# Fitting a nanobody to the helices of an HD-superfamily hydrolase

A site that mixes hydrophobic and charged side chains poses a chemical problem: a binder must cover the nonpolar surface without cutting the nearby charges off from water or a partner. The mostly helical site considered here, on a putative HD-superfamily hydrolase from Eubacteriales, is of this kind.

Target sequence: MGKYSPEEMKKAFIMILAAVERPGITDLLGWLETTDFYTAPASTKYHGAYKGGLLEHSLNVYERLLKLAAGYDLDSIAIVGLLHDLCKAEFYKESTRNQKDEQGKWQQVPCYTFNDQFPAGHGEKSVMLIMRFIRLTDEEIMAINWHMGGFDIRAHGYGLQEAWGKYPLAVMAHIADLEATWLDETGVKK

Starting nanobody: QVQLQESGGGLVQPGGSLRLSCAASGFLRLTLFSSWVRQAPGEGREWVSRIRTIDDSTYYADSVKGRFTIARDNVKNTLYLLMDSLKSDDTAVYYCARSYSSSSSLEALDYWGQGTQVTVSS

A model of the two together, with the target as the first chain:
């Protein structure tokens, strides 16, 4: 069970992002209303695999990043924390699958499956989508681009190591993502 | 639903003490600043004190420094103002306010309570 109602989470997300002093933030917020961002899941299975899971995950990452990145520009923290998984907007669709119940009878149960409407990757896709509306700093770009850390399929080259060596916010974003996923979203806690 | 609710105001003699409380709804815990602002009759709003939620750093107006203490209870999502050594000049409506903005200006305060009256009268 989440910490907040879906209405409260959406309101908090919008209010935090609207306070960001970047030209184009209003246009980005307007665009988000045309997508499934506020209702999309965070994954197809396990954590955040429910309506609103993406929104909840984004807020959890923001809260963790606030603590980790004390002293950083607060607008950067909001942008990186709230928008890092924007790539998951228009990315899933609701479906069903057949599953036997405990009595051995077939029934349809809801699930999520992939329907990527802009198949440009993950972190790099999020950067592309954001930059349609607002300018990002190099550090914000690297934090979002590499937020999956060692789980990124591109992690075999020098790029991840170079980004982490030059841009501490990229390290902190990956840590915040792990903390949100495994400390905030995997169990029923306060 | 009520988002911010002040309590604890009243009539007190000079030199007396009051403790103000402000309960907040759960989603306001992500705000960056929690503040007390007061408005005396016929005057504009005056920043009294604020606390930064990330690290509990406190700020006080010069007029109240040493006499007022801001604190919060993270578990109850409640903000406090302990007012000691009250003067007639402290008579005002006291508001709690919250902001999601990185700005600490009064214009950046997004949510306001209804206010609680403090009257210091001999």
């Amino acid at each position: 069970m989440g910490k907040y109602s879906p209405e409260e989470m959406k309101k908090a997300f919008i209010m935090i992002l609207a306070a960001v002093e970047r030209p184009g933030i209003t246009d980005l917020l307007g665009w988000l209303e045309t997508t499934d961002f506020y209702t999309a899941p965070a994954s197809t299975k396990y954590h955040g695999a429910y309506k609103g899971g993406l929104l909840e995950h984004s807020l959890n990452v923001y809260e963790r990043l606030l603590k980790l990145a004390a002293g950083y520009d607060l607008d950067s923290i909001a942008i990186v924390g709230l928008l890092h998984d924007l790539c998951k907007a228009e990315f899933y669709k609701e479906s069903t699958r057949n599953q036997k119940d405990e009595q051995g009878k077939w029934q349809q149960v809801p699930c999520y499956t992939f329907n990527d409407q802009f198949p440009a990757g993950h972190g790099e896709k999020s950067v592309m989508l954001i930059m349609r509306f607002i300018r990002l700093t190099d550090e914000e770009i690297m934090a979002i681009n590499w937020h999956m850390g060692g789980f990124d399929i591109r992690a075999h080259g020098y790029g991840l190591q170079e980004a982490w060596g030059k841009y501490p916010l990229a390290v902190m974003a990956h840590i915040a993502d792990l903390e949100a996923t495994w400390l905030d979203e995997t169990g029923v806690k306060k | 639903q009520v988002q911010l609710q002040e309590s604890g105001g009243g009539l007190v003699q000079p030199g007396g003490s009051l403790r103000l409380s402000c309960a907040a709804s759960g989603f306001l815990r992500l705000t960056l600043f929690s503040s007390w602002v007061r408005q005396a009759p016929g005057e504009g709003r005056e920043w009294v004190s604020r606390i930064r939620t990330i690290d509990d750093s406190t700020y006080y107006a010069d007029s109240v420094k040493g006499r007022f203490t801001i604190a919060r209870d993270n578990v109850k999502n409640t903000l406090y103002l302990l007012m000691d050594s009250l003067k007639s000049d402290d008579t005002a409506v006291y508001y709690c306010a919250r902001s999601y903005s990185s700005s600490s200006s009064l214009e950046a305060l997004d949510y306001w309570g209804q206010g609680t009256q403090v009257t210091v009268s001999s």

None of these binders has been made or assayed; all structures and outcomes are computed. Residues are numbered sequentially along each chain, without an antibody numbering scheme.

In the nanobody's first binding loop, CDR1, Phe27 lies against target Tyr4, Glu8 and Ala12, while Arg29, Leu30 and Leu32 reach the helix bearing target Glu63 and Leu66. Ile54 in CDR2 also meets that leucine, and Tyr100 in CDR3 covers target Ala12, Met15 and Ile16. Every swap is in the nanobody, and each variant is built on and compared with the current lead, initially the starting design.

## CDR1 and CDR3 along the helices

What happens with G26P and R29F in CDR1, plus S101Y in CDR3?

Prediction: The variant scores below the current lead. Arg29 hydrogen-bonds to target Tyr4 and forms a salt bridge with Glu63, and phenylalanine can do neither. Gly26 and Ser101 only graze target Tyr4 and Ala19, respectively. The model cannot place the variant reliably, so the lost polar chemistry is just one possible cause.

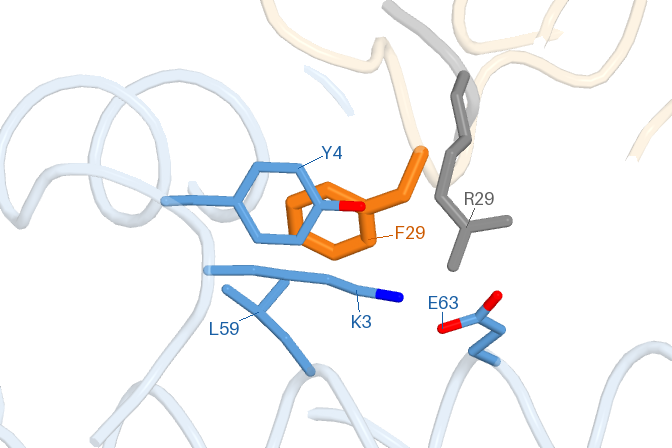
R29F near target Tyr4 and Glu63, with the old side chain gray, the new one orange and target residues blue. Only one of the repeated predictions is pictured each time, with dashes for its possible hydrogen bonds; some don't hold up in repeat predictions, and the text doesn't count them.

How do F27N and R29G fare together?

Prediction: Binding is less likely, by the model. Asparagine replaces the ring that rests on target Tyr4, Glu8 and Ala12, while glycine removes the charge paired with target Glu63. No dependable pose emerges, and either loss could matter.

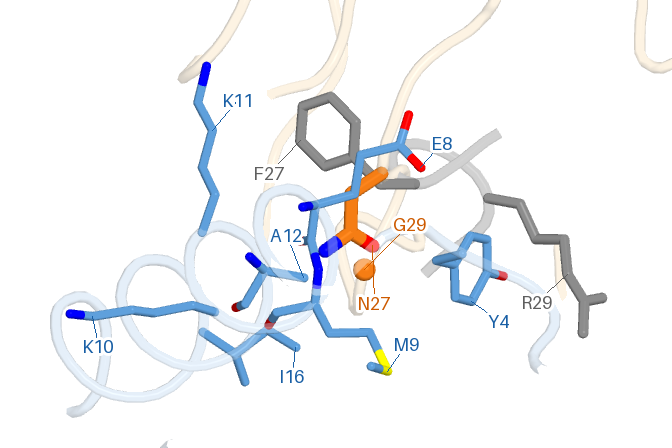
F27N and R29G, overlaid on the earlier pose, near target Tyr4, Glu8 and Ala12.

What if CDR3 takes Y100N and S101L?

Prediction: This variant scores far below the current lead, and its position is uncertain. Small, polar asparagine is probably a poor substitute for a ring spanning target Ala12, Met15 and Ile16. The effect of leucine, at a position near target Ala19, cannot be separated out.

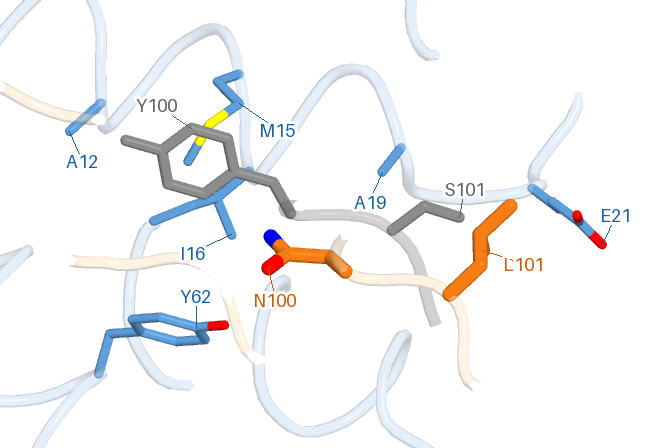
Y100N and S101L beside target Ala12, Met15, Ile16 and Ala19.

What comes of pairing F27N with Y100V?

Prediction: The model finds the variant much less likely to bind and gives it no settled pose. Both swaps remove rings from the helix carrying target Ala12. Valine remains hydrophobic, but may be too short to cover the same surface as tyrosine.

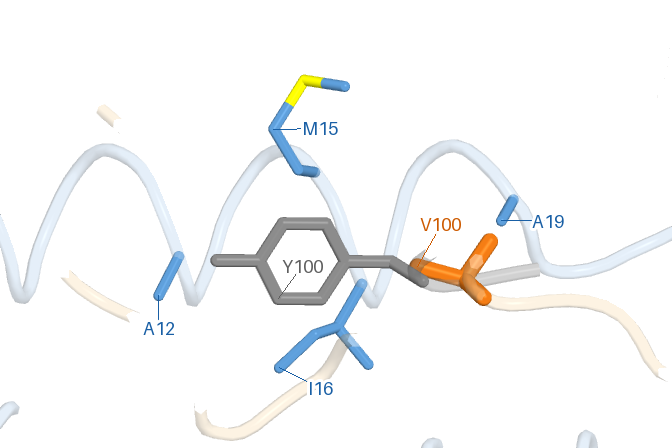
Y100V, superimposed on the earlier pose, with target Ala12, Met15 and Ile16.

And if Y100V comes with G26Y instead?

Prediction: Again the variant scores far below the current lead, with no reliable placement. Keeping Phe27 and adding a ring near target Tyr4 does not rescue it. Loss of Tyr100 is common to all the large drops so far, which suggests that its ring matters, although it never changes alone.

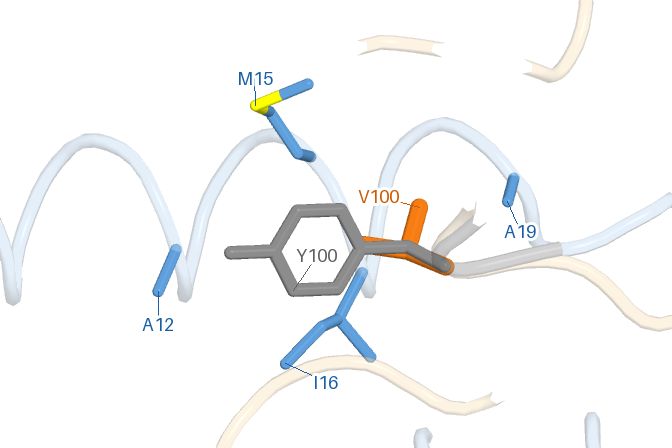
Y100V with target Ala12, Met15, Ile16 and Ala19.

## The polar edges and neighboring loops

What follows from R29N in CDR1 and S103R in CDR3?

Prediction: The variant is more likely to bind, by the model, and becomes the current lead with both swaps. Asn29 gives up the salt bridge and only brushes target Tyr4 and Glu63. Where Ser103 has no lasting contact, however, Arg103 lies against Glu21 in a target loop and pairs with its charge. That gain plausibly outweighs the CDR1 loss.

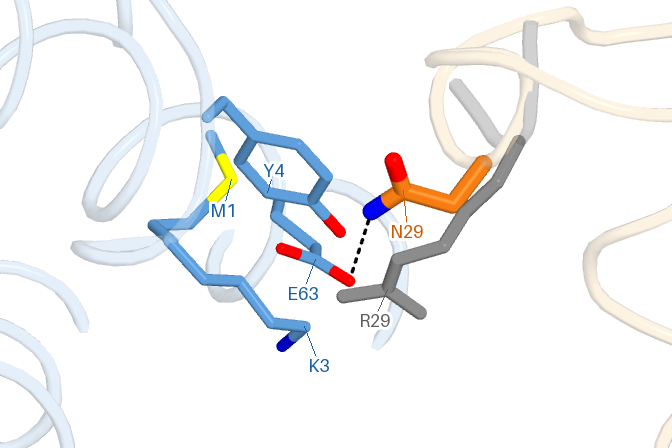
R29N beside target Tyr4 and Glu63.

How does this design respond to N29F and Y100F?

Prediction: The result scores below the current lead. Phe29 sits more firmly on target Tyr4 and Glu63 than asparagine does, but offers the acid no polar partner. Phe100, lacking tyrosine's hydroxyl, keeps target Met15 and Ile16 and loses Ala12. Either change could account for the decline.

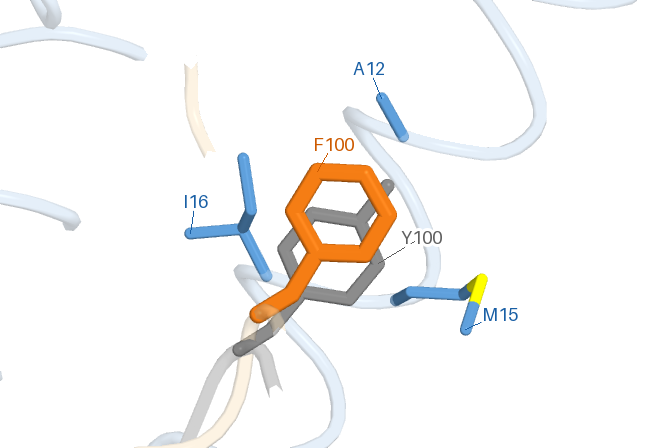
Y100F against target Ala12, Met15 and Ile16.

What about G26K and F27N in CDR1, with I54E in CDR2?

Prediction: Binding becomes far less likely in the model, which finds no convincing pose. In the current lead, Gly26 and Phe27 only skim the target around Glu8, whereas Ile54 rests on target Leu66. A carboxylate should suit that leucine poorly, though the CDR1 swaps may also disturb their loop.

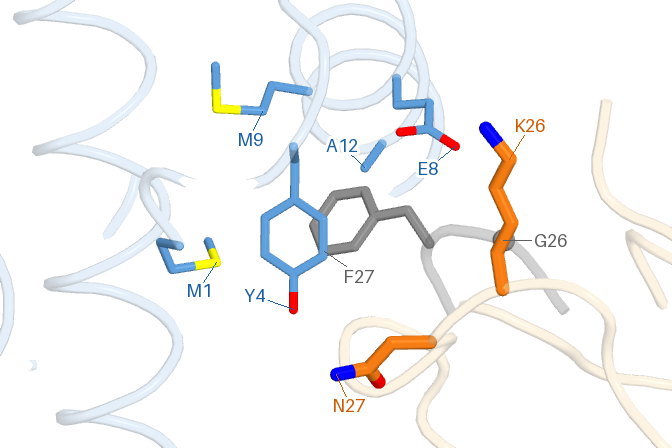
F27N and G26K, laid over the earlier pose, near target Tyr4 and Glu8.

Where do L30I in CDR1 and R52V in CDR2 leave the design?

Prediction: It scores far below the current lead and cannot be placed with confidence. Leu30 fits against target Leu59, Tyr62 and Glu63, while Arg52 hardly reaches target Leu74. Both replacements branch close to the backbone and might reshape their loops, but the contacts alone do not explain so large a fall.

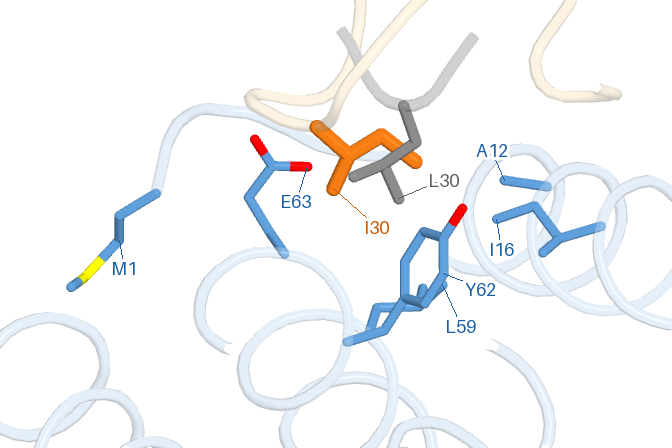
L30I among target Leu59, Tyr62 and Glu63.

## The surface around target Glu63 and Leu66

What is the effect of N29R, L30F and I54F?

Prediction: This variant scores far above the current lead and replaces it, carrying all three swaps forward. Arg29 returns to target Tyr4, restores the Glu63 salt bridge and hydrogen-bonds to Asn60. Phe30 keeps target Leu59 and Glu63 and trades Tyr62 for Ala12, while Phe54 extends from target Leu66 to Leu74. The broader rings appear to cover hydrophobic surface more fully, though the arginine may share the credit.

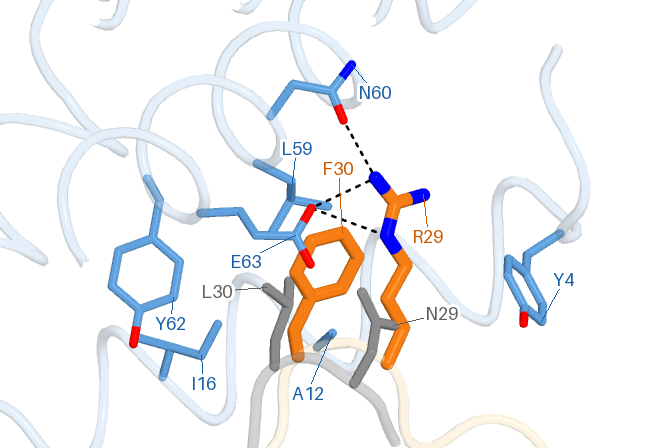
L30F and N29R with target Tyr4, Ala12, Leu59, Asn60 and Glu63.

How do R29Y, Y100V and R103K compare?

Prediction: By the model, the variant is much less likely to bind, and its pose is unresolved. Tyrosine cannot form Arg29's salt bridge to target Glu63, and valine again removes the ring over target Met15 and Ile16. Lysine retains a charge that could pair with target Glu21, so this combination says little about R103K itself.

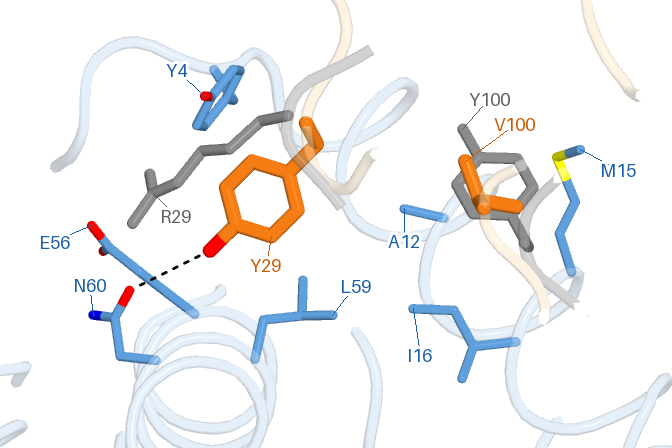
R29Y and Y100V near target Tyr4, Met15, Ile16 and Asn60.

What do F33V, F54I and R103S do, one in each loop?

Prediction: Together they score far below the current lead. Ile54 holds target Leu66 but loses Leu74, and Ser103 gives up the salt bridge to target Glu21. Both losses are plausible causes. Binder position 33 makes no persistent contact with either side chain, so any effect there is presumably indirect.

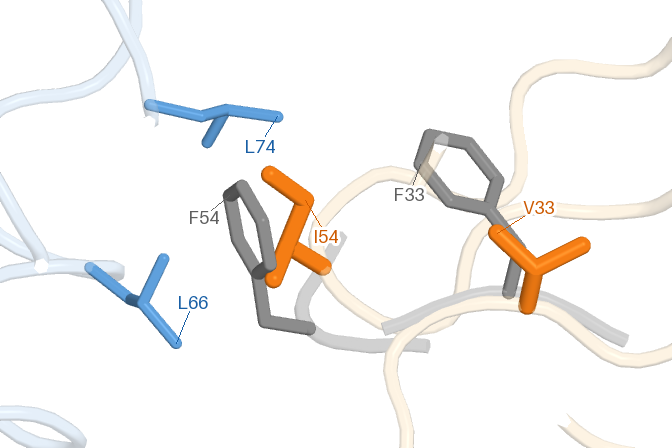
F54I and F33V, shown with target Leu66 and Leu74.

What if the swaps are F30G and F54V?

Prediction: Modelled binding is far less likely. Gly30 has no side chain to fill the space between target Ala12, Leu59 and Glu63, and makes only glancing contacts. Val54 meets target Leu66 and Lys67 but misses Leu74. Binder Phe27 picks up target Ala12, apparently too little to compensate.

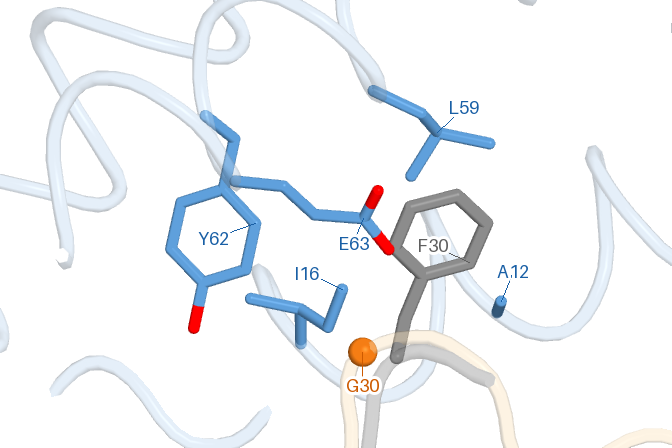
F30G amid target Ala12, Ile16, Leu59 and Glu63.

## Across the face, from target Tyr4 to Asp75

How does CDR3 fare with Y100F, S102A and R103S?

Prediction: The variant scores below the current lead. Phe100 still covers target Ala12, Met15 and Ile16, Ala102 keeps serine's contact with target Leu74, and binder Phe27 gains target Ala12. The evident loss is Arg103's pairing with target Glu21, making that the likeliest cause, although the missing hydroxyls may contribute.

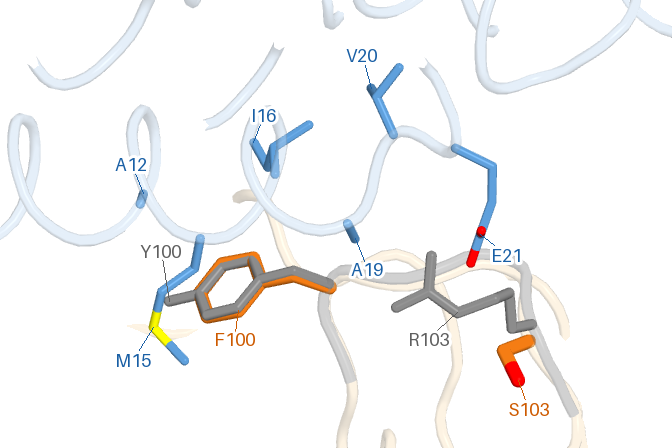
Y100F and R103S beside target Met15, Ile16 and Glu21.

What happens when CDR1 takes F27R and F30W?

Prediction: The model rates this variant less likely to bind. Arg27 keeps target Tyr4 but loses Glu8 and Met9. Trp30 retains target Ala12 and Leu59 and reaches Tyr4 and Met9, leaving Glu63. Binder Arg103 also gains a salt bridge to target Asp75, so the cost seems to lie in the rearranged CDR1 packing.

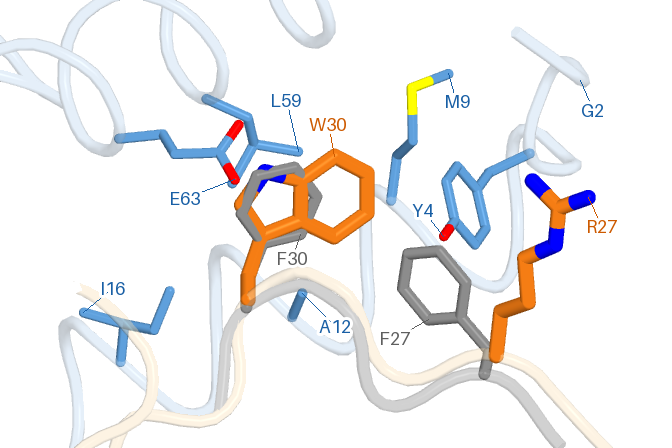
F30W and F27R near target Tyr4, Met9, Ala12 and Leu59.

What results from R29E, L32M and F54Y?

Prediction: This combination scores below the current lead. Glu29 hydrogen-bonds to target Tyr4, but puts a negative charge beside target Glu63, probably turning attraction into repulsion. Met32 adds target Leu74 as Tyr54 loses it, both staying on Leu66. Elsewhere, Phe27 loses target Met9, and new contacts from Phe30 to target Tyr4 and Arg103 to target Asp75 do not make up the difference.

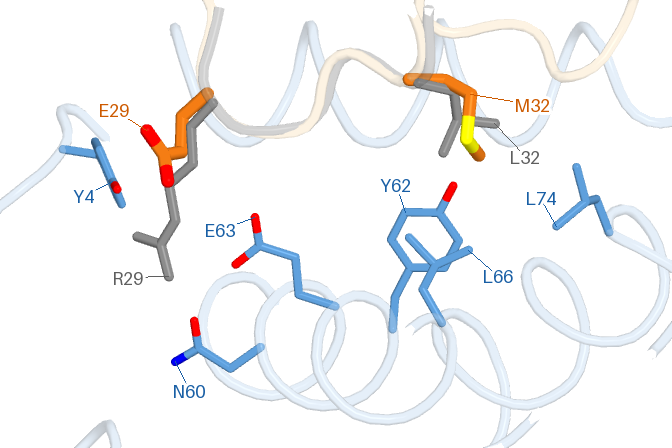
R29E and L32M with target Tyr4, Glu63, Leu66 and Leu74.

What about S57T in CDR2 with S102A in CDR3?

Prediction: The variant is more likely to bind, by the model, and both swaps pass into the current lead. Neither serine nor threonine at binder position 57 contacts the target steadily. Ala102 stays on target Leu74, where a methyl group may fit better than a polar hydroxyl, and neighboring Arg103 gains a salt bridge to target Asp75. An indirect contribution from Thr57 remains possible.

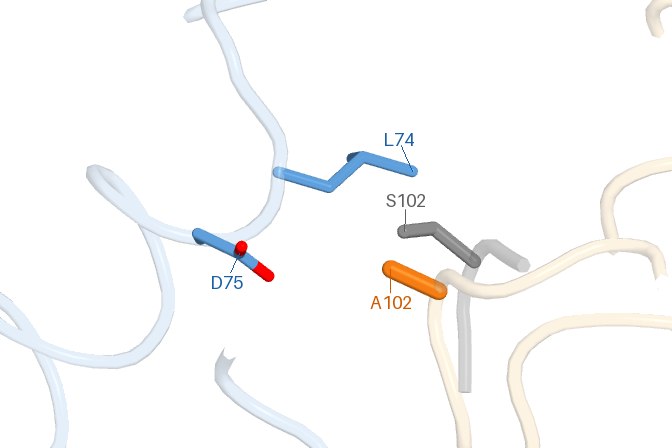
S102A beside target Leu74 and Asp75.

How do F30L and F54I, both starting residues, perform in this setting?

Prediction: The variant scores far below the current lead. Leu30 touches target Ile16, Leu59, Tyr62 and Glu63 but loses Ala12. Ile54 lets go of target Leu74, which binder Leu32 picks up, and Arg29 loses its hydrogen bond to target Asn60. Since both arginines, 29 and 103, remain, the phenylalanines appear important as a pair, though their separate shares are unknown.

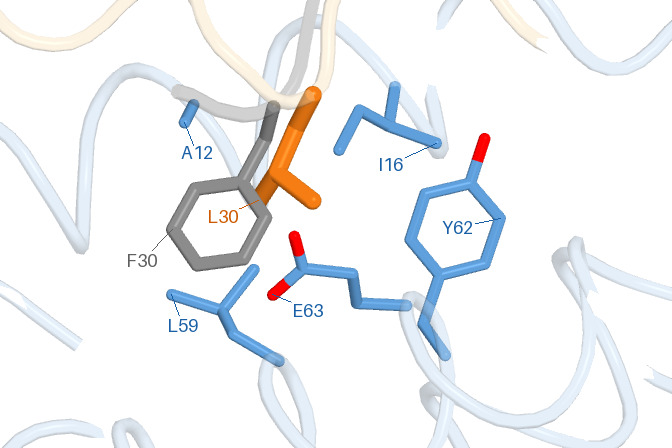
F30L among target Ala12, Ile16, Leu59, Tyr62 and Glu63.

## The whole interface

The best design carries L30F, I54F, S57T, S102A and S103R. It scores far above the starting nanobody, and its interface is predicted with confidence.

Final sequence: QVQLQESGGGLVQPGGSLRLSCAASGFLRFTLFSSWVRQAPGEGREWVSRIRTFDDTTYYADSVKGRFTIARDNVKNTLYLLMDSLKSDDTAVYYCARSYSARSSLEALDYWGQGTQVTVSS

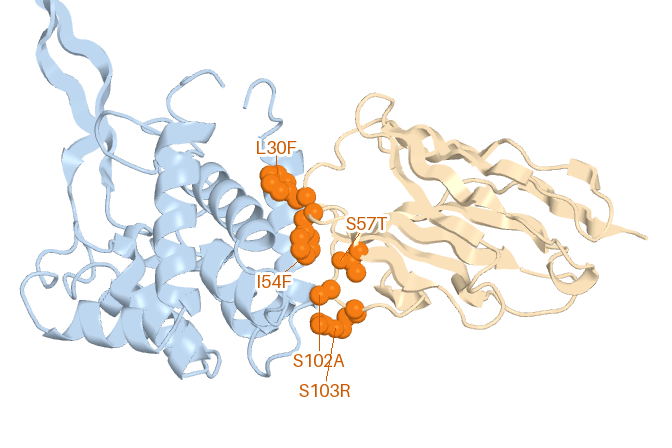
The final complex, with the target pale blue, the binder pale orange and side chains that differ from the start as orange spheres.

The predictions favor an aromatic ring from each binder loop: Phe30 between target Ala12 and Leu59, Phe54 across target Leu66 and Leu74, and Tyr100 over target Ala12, Met15 and Ile16. Around them, Phe27 covers target Tyr4, Glu8 and Met9, Leu32 meets target Leu66, and small, nonpolar Ala102 sits on target Leu74.

At the acidic edges, they favor long, positively charged side chains. Arg29 pairs with target Glu63 and hydrogen-bonds to Asn60, while Arg103 pairs with target Glu21 and Asp75 and hydrogen-bonds to the Ala19 backbone.

Because swaps always come in groups, these preferences are inferences. On the binder, the predictions argue most strongly against replacing the rings at 30, 54 and 100 with smaller side chains. They also disfavor an acid at 29 or loss of the charge at 103, and give no support to enlarging the phenylalanines to Trp30 or Tyr54.